# A minibinder against an Asp23 family protein from Pseudonocardia

The surface that the binder covers is made up of a β-strand, the neighbouring face of a helix and several loops, including a proline-rich tail. It belongs to an Asp23 family protein from Pseudonocardia, annotated with a cell envelope-related function.

Target sequence: MNDIDVTDMNDTDIPVPPESGSCADTTHQAAAAVAAAVRACPLVAGLHPGDRDHTRTDHPDRDPVLGVRLDAGTVVVGVVGYHPTRVEDLARAVRRAVRGLHPDADVTVCVEDMLPTGPEPQ

Starting binder, 70 residues long: NFLSKEKFKEYLKKNFDEEDAKFILKRYERFSDNFDGLPLIDIYKDPGNNFYLKLRSKDDDEFILYLKRR

Backbone model:
């Protein structure tokens, strides 16, 4: 099914700022979509920007997308999982979620931490 | 190529002191099935004395595991 009206090409009396805004908006929107898909994974406790805060997508006017960075065909995702999940199962789930949006993307999954599984006592 | 447990121990002995080598080995075994065919690509130490392990999955995908002392 094709999207007919992907952009609002309507009235554009809004002055364009001298800075490049459209590229940053597109990149931020793509990163936000990736973040949402990754958060939907049951194995994912949350997104994590890394201890050096490098795994993120900034925007001049919007909150940064933490835990997702887009580098020219590569998607870097930092995540926190739950014990006792196997680390490679977590990484696979995250990669699958990203590939659902970007089937040809080169995905790097960084497992930054593992939390205890919830309170289920048995 | 898959890193055997013995080759991993030898690599750790060559590249890290005894305390760090024991920490890396013990923490890795806690977060993954022992060196069950997962190739280790690289290890590097951050300024906080934690370690990043770059691993390759059985599906030939790379991922990074952070070993934090806390």
């Amino acid at each position: 099914m094709n999207d007919i009206d992907v952009t609002d090409m309507n009235d554009t009396d809004i002055p364009v700022p001298p800075e490049s805004g459209s590229c940053a908006d597109t990149t931020h929107q793509a990163a936000a979509a990736v973040a949402a898909a990754v958060r939907a994974c049951p194995l994912v406790a949350g997104l994590h920007p890394g201890d050096r805060d490098h795994t993120r997508t900034d925007h001049p006017d919007r909150d940064p997308v933490l835990g997702v960075r887009l580098d020219a065909g590569t998607v870097v995702v930092g995540v926190v999982g739950y014990h006792p999940t196997r680390v490679e199962d977590l990484a696979r789930a995250v990669r699958r979620a990203v590939r659902g949006l970007h089937p040809d993307a080169d995905v790097t999954v960084c497992v930054e931490d593992m939390l205890p599984t919830g309170p289920e006592p048995q | 190529n898959f890193l055997s447990k013995e080759k991993f121990k030898e690599y750790l002995k060559k590249n890290f002191d005894e305390e760090d080598a024991k920490f890396i080995l013990k923490r890795y075994e806690r977060f993954s099935d022992n060196f069950d065919g997962l190739p280790l690509i690289d290890i590097y130490k951050d300024p906080g004395n934690n370690f990043y392990l770059k691993l390759r999955s059985k599906d030939d995908d790379e991922f990074i595991l952070y070993l934090k002392r806390r």

All structures and outcomes here are computed by a predictive model rather than measured, so real binding may differ. Each step makes one mutation in the binder and compares the result with the baseline, the best design up to that point.

## The third strand and its flanking loops

Step 1, p.Ile64Gly in the binder's third strand, gives a predicted loss. Neither the starting design nor the mutant can be placed reliably on the target, so contacts offer no explanation. Glycine generally favors strands less than isoleucine does, which may contribute.

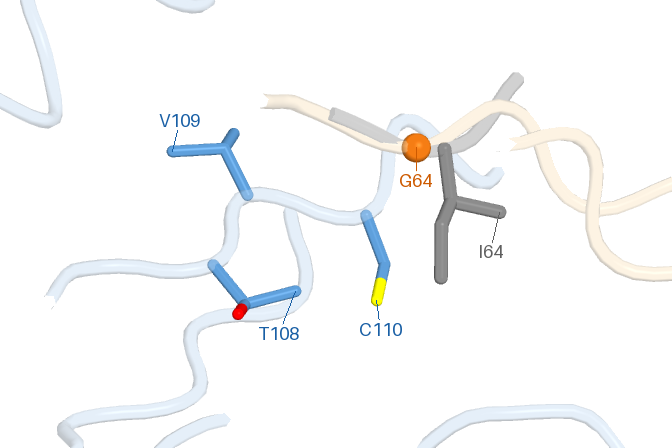
Close-up of p.Ile64Gly, with the old side chain in gray, the new residue in orange and target Thr108, Val109 and Cys110 in blue. The close-ups each come from a single predicted structure, whose polar contacts are dashed; the discussion ignores those that don't recur across predictions.

In step 2, p.Lys58Glu leaves the prediction about where it was. The mutation reverses a charge in the loop leading into the third strand, but the binder's position is uncertain with either residue. Lysine stays.

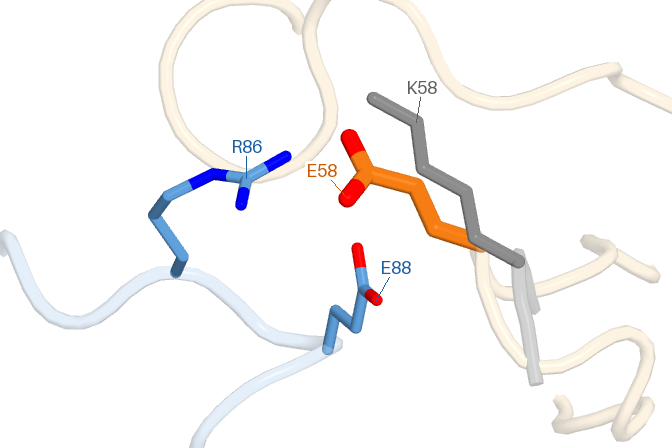
The site of p.Lys58Glu, with target Arg86 and Glu88.

Step 3 returns to the third strand with p.Tyr66Leu, a predicted loss. Leucine gives up the aromatic ring and its hydroxyl group. With no dependable arrangement of the complex before or after, the loss cannot be traced to a contact, and the starting design remains the baseline.

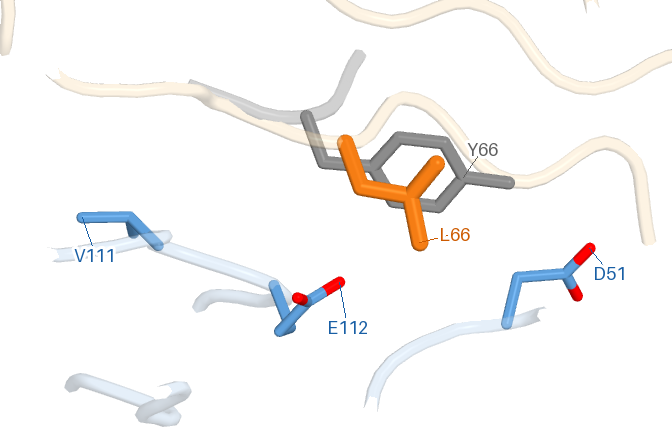
Target Asp51, Val111 and Glu112 around p.Tyr66Leu.

Step 4, p.Lys68Arg in the loop after the third strand, brings a predicted gain and is carried forward. The binder now takes up a well-defined position. Its Arg68 forms salt bridges with target Asp51, Glu112 and Asp113 and hydrogen-bonds to the backbone of target Glu112. Lysine is also positive, so the advantage probably comes from arginine's broad guanidinium group, which can donate hydrogen bonds in several directions within this acidic cluster.

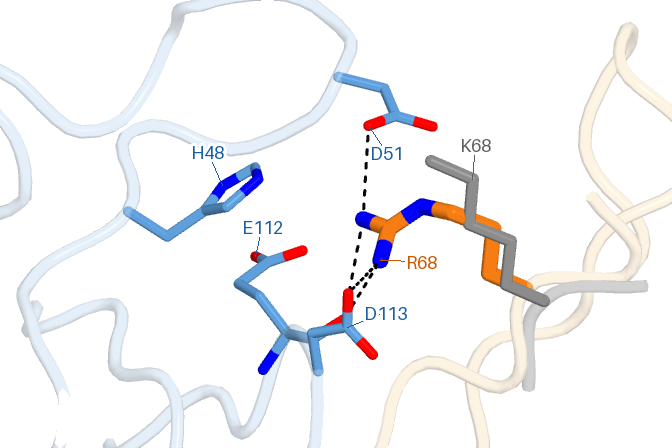
Close-up of p.Lys68Arg with target His48, Asp51, Glu112 and Asp113.

## The second helix

Step 5 makes p.Phe31Tyr in the binder's second helix, and a predicted gain makes this the new baseline. Phenylalanine lay against target His83 and Met114. Tyrosine keeps the Met114 contact and meets target Val87 through both packing and a backbone-to-backbone hydrogen bond, while the backbone of binder Arg30 gains a hydrogen bond to target His83.

Elsewhere, binder Asp36 loses its salt bridge to target Arg86, and binder Pro47 and Lys58 part from target Arg52 and Glu88, respectively. The gain may therefore reflect a resettling of the interface more than any single bond.

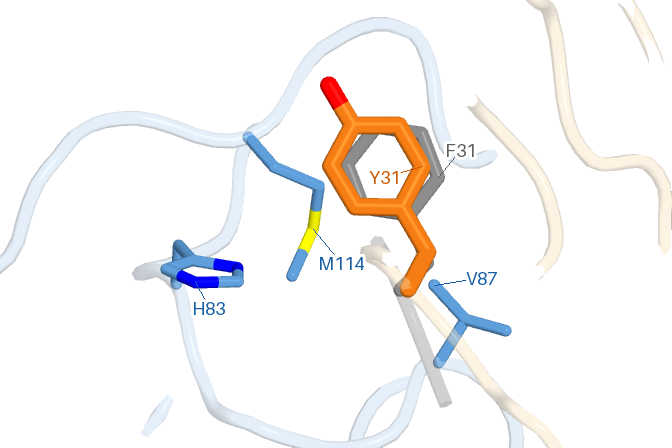
The site of p.Phe31Tyr, with target His83, Val87 and Met114.

Step 6, p.Arg30Tyr at the adjacent helix position, yields a predicted gain and is kept. Arginine contributed only its backbone hydrogen bond to target His83. Tyrosine rests against target His83, Thr117, Gly118 and Pro119 and hydrogen-bonds to the backbone of target Pro116. A flat ring with a polar tip plausibly suits this stretch of tail, where the backbone is accessible. Nearby, binder Arg27 comes against target Gly118, and binder Tyr31 trades its packing with target Val87 for a hydrogen bond to target Asp113.

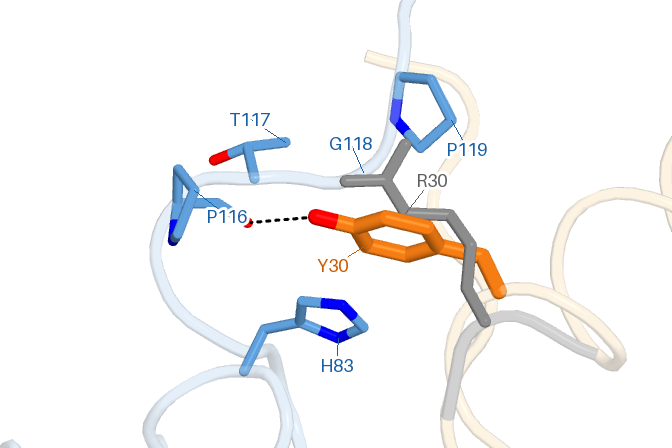
Target His83, Pro116, Thr117, Gly118 and Pro119 around p.Arg30Tyr.

With p.Ser32Gly in step 7, the prediction is essentially unchanged. Neither residue holds a consistent contact with the target from this helix position at this stage, which fits the neutral result. Serine is retained.

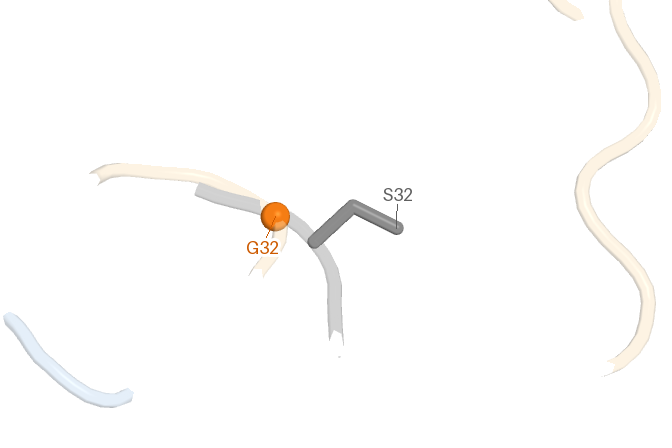
Close-up of p.Ser32Gly, with no target residue near enough to draw.

## The acidic cluster and the binder's first strand

Step 8, p.Arg68Ala, causes a large predicted loss and is discarded. Alanine cannot replace this loop residue's salt bridges to target Asp51, Glu112 and Asp113, or its hydrogen bond to the target backbone, and the binder no longer has a reliable placement. Taken with the earlier lysine, this suggests that arginine in particular anchors the complex here.

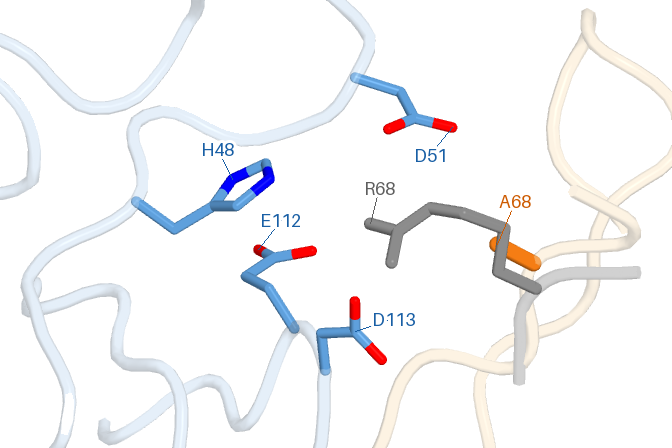
The site of p.Arg68Ala, with target His48, Asp51, Glu112 and Asp113.

In step 9, p.Pro39Ser in the first strand produces a predicted gain and joins the baseline. Contacts do not account for it, since neither residue engages the target consistently. One possibility is that serine, which restores the backbone amide hydrogen that proline lacks, allows a more regular sheet within the binder.

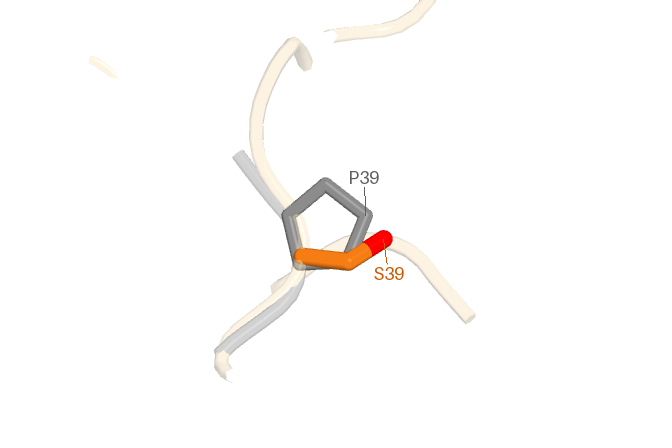
Close-up of p.Pro39Ser, with no target residue within drawing distance.

## The target helix and the binder's outer surface

Step 10, p.Asp61Glu in the third strand, makes no appreciable difference to the prediction. Aspartate already lies against target Arg95 and forms a salt bridge with it. The longer glutamate preserves both interactions and also reaches target Arg99, but the added ion pair seems to be worth little, perhaps because water competes for it. The baseline keeps aspartate.

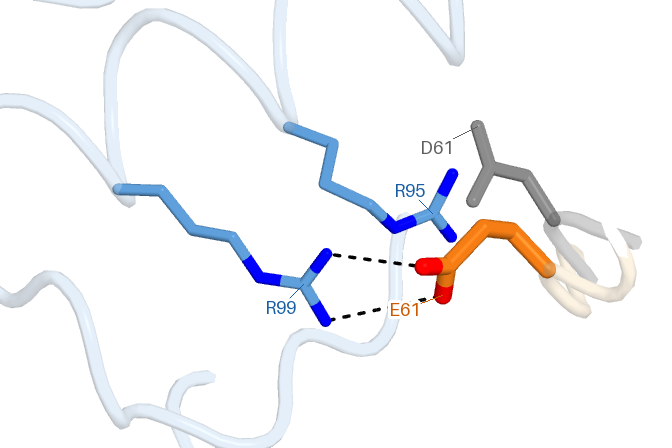
Target Arg95 and Arg99 beside p.Asp61Glu.

Step 11 places p.Lys13Glu in the binder's first helix and comes out level with the baseline, so it is not adopted. Neither side chain has a lasting target contact. A salt bridge between binder Arg69 and target Glu120 disappears elsewhere, at no evident cost.

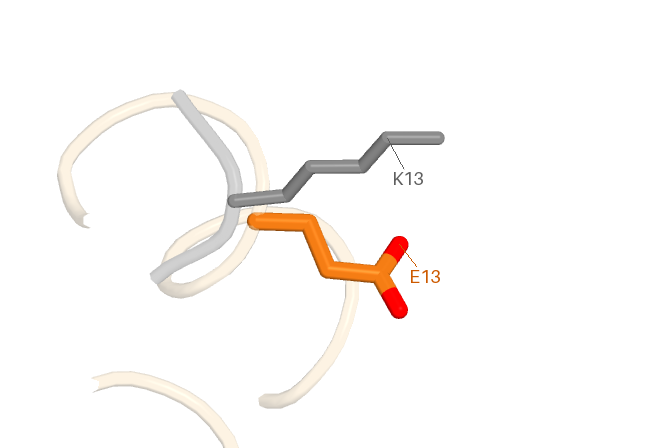
The site of p.Lys13Glu, with no target residue close enough to show.

For p.Ser57Asp in the second strand, step 12 predicts neither gain nor loss. Serine had no regular partner on the target, whereas aspartate forms a salt bridge with target Arg92. Binder Leu65 also meets target Val87, while binder Arg69 loses its bridge to target Glu120. The exchange brings no net benefit, and serine stays.

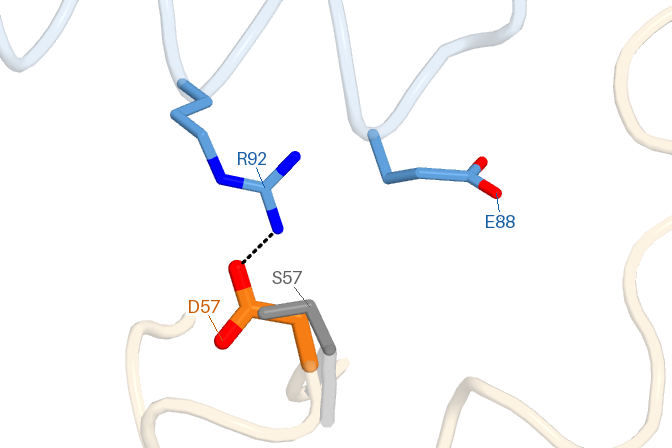
Close-up of p.Ser57Asp with target Glu88 and Arg92.

Step 13, p.Phe63Asp in the third strand, results in a large predicted loss. Phenylalanine sits against target Val87, Glu88, Ala91 and Val109, where the target's helix meets its strand. With aspartate, the binder's position becomes uncertain. The likely reason is that a small, charged group leaves this mostly nonpolar patch unfilled and brings a like charge near target Glu88. Phenylalanine is retained.

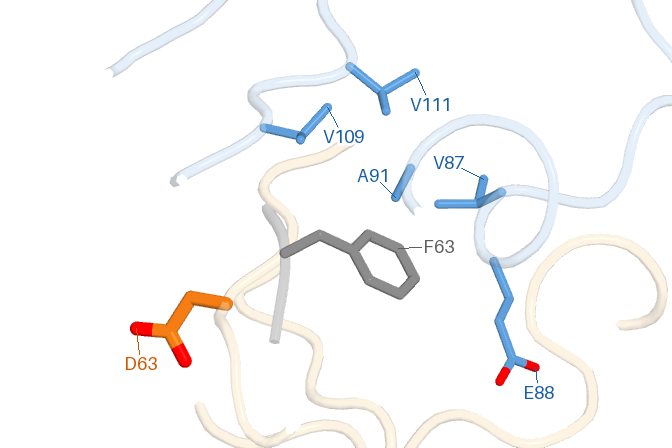
Target Val87, Glu88, Ala91, Val109 and Val111 around p.Phe63Asp.

## The target's tail and the paired strands

In step 14, p.Arg69Tyr in the binder's terminal loop leads to a large predicted loss and is dropped. Arginine formed a salt bridge with target Glu120, while tyrosine finds no stable partner and the binder shifts on the target. Binder Phe23 leaves target Pro121, and binder Arg27 and Tyr30 lose their hydrogen bonds to the backbone of target Pro119 and Pro116, respectively. Because the salt bridge vanishes harmlessly in steps 11 and 12, this wider loosening of the tail is the more probable cause.

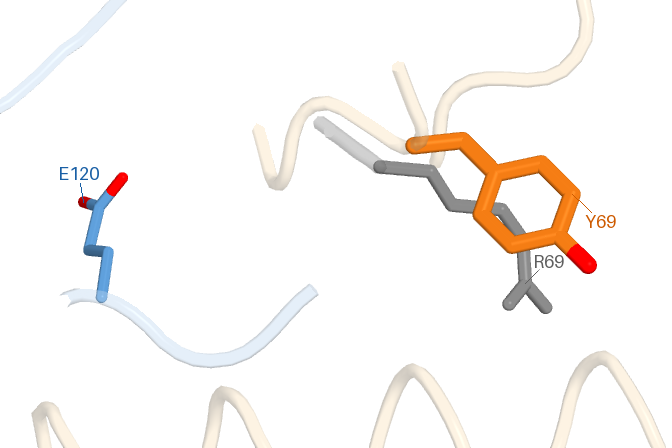
The site of p.Arg69Tyr, with target Glu120.

Step 15 introduces p.Tyr66Glu, and the predicted loss is large. Tyrosine hydrogen-bonds to target Asp51, lies against target Asp51 and Glu112, and pairs through its backbone with target Val111. The glutamate variant cannot be positioned with confidence and is set aside. Repulsion between the new carboxylate and the target's acidic cluster is a reasonable explanation.

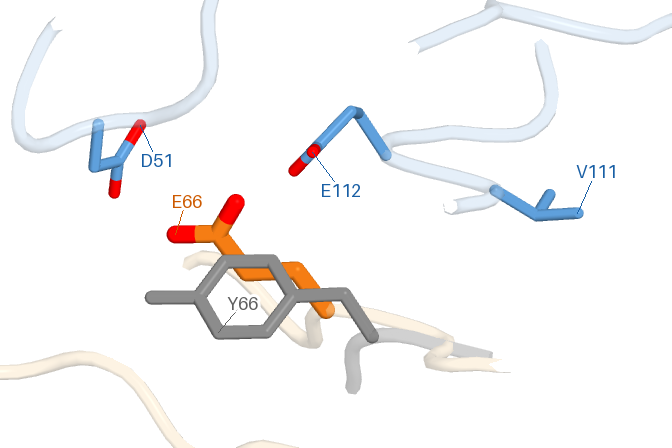
Close-up of p.Tyr66Glu with target Asp51, Val111 and Glu112.

Step 16, p.Tyr66Ile at the same position, is predicted to be about equal to the baseline, which keeps tyrosine. Isoleucine holds the backbone pairing with target Val111 and rests against target Cys110 and Glu112, but no longer reaches target Asp51. Binder Asn50 hydrogen-bonds to that residue instead. Binder Arg68 gains a hydrogen bond to target His48 and loses its bridge to target Asp113, and binder Arg69 loses its bridge to target Glu120.

The ring thus appears replaceable, although leucine gives a predicted loss in step 3. Isoleucine's β-branched shape may suit the strand better, but the two are tested on different baselines, which limits the comparison.

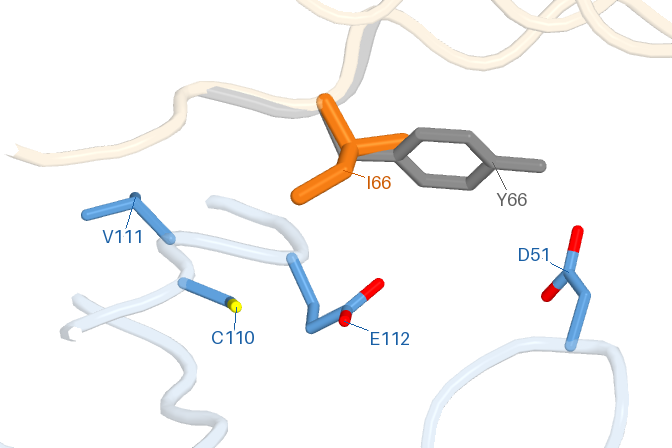
Target Asp51, Cys110, Val111 and Glu112 around p.Tyr66Ile.

Step 17, p.Arg69Pro, gives a predicted loss and is not kept. Proline gives up the salt bridge to target Glu120 and makes no lasting contact of its own. Binder Leu65 gains contact with target Val87, but binder Phe23 and Lys26 separate from target Pro121, and binder Arg27 loses its hydrogen bond to the backbone of target Pro119. As with tyrosine, though less severely, replacing this arginine seems to loosen the second helix's hold on the tail.

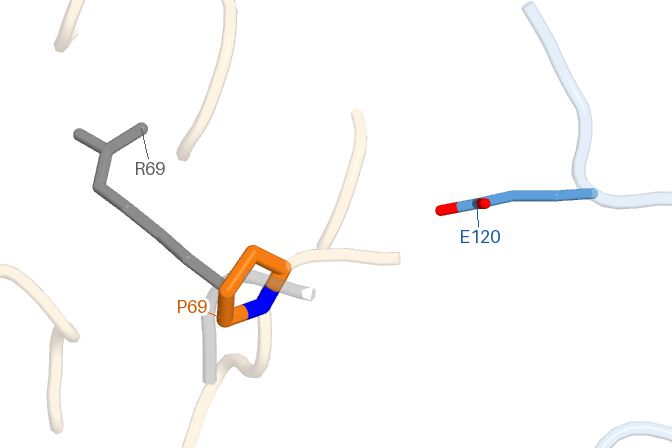
Close-up of p.Arg69Pro with target Glu120.

## The interface as a whole

The best design is the baseline reached in step 9, p.Arg30Tyr+p.Phe31Tyr+p.Pro39Ser+p.Lys68Arg. It shows a large predicted gain over the start, and its interface is modelled with confidence.

Final binder sequence: NFLSKEKFKEYLKKNFDEEDAKFILKRYEYYSDNFDGLSLIDIYKDPGNNFYLKLRSKDDDEFILYLRRR

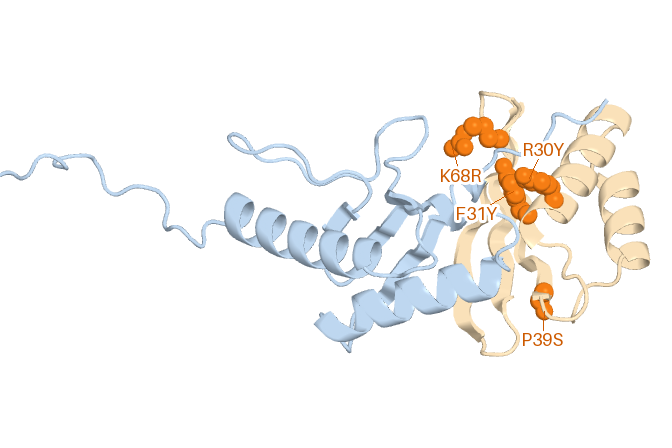
The whole final complex, with the target in pale blue, the binder in pale orange and the side chains that differ from the start as orange spheres.

The predictions favor a binder that pairs a strand with the target's own, here through backbone hydrogen bonds from binder Ile64 and Tyr66 to the target segment from Val109 to Val111. Along and just beyond this strand, they favor a large nonpolar side chain at binder position 63, tyrosine or isoleucine at 66, and arginine at 68 to engage target Asp51, Glu112 and Asp113.

On the binder's second helix, tyrosine is preferred at 30, against target His83 and the tail, and at 31, against target Asp113 and Met114. Arginine at binder position 69 appears to support the tail contacts, and serine fares better than proline at 39, away from the interface. Binder Asp59 and Asp61 already pair with target Arg92 and Arg95, and further salt bridges to that helix bring no predicted gain.

The changes to avoid, on these predictions, are an acidic residue at binder position 63 or 66, lysine or alanine at 68, and tyrosine or proline at 69. Glycine at 64 and leucine at 66 are also disfavored, although both are tested only on the starting design.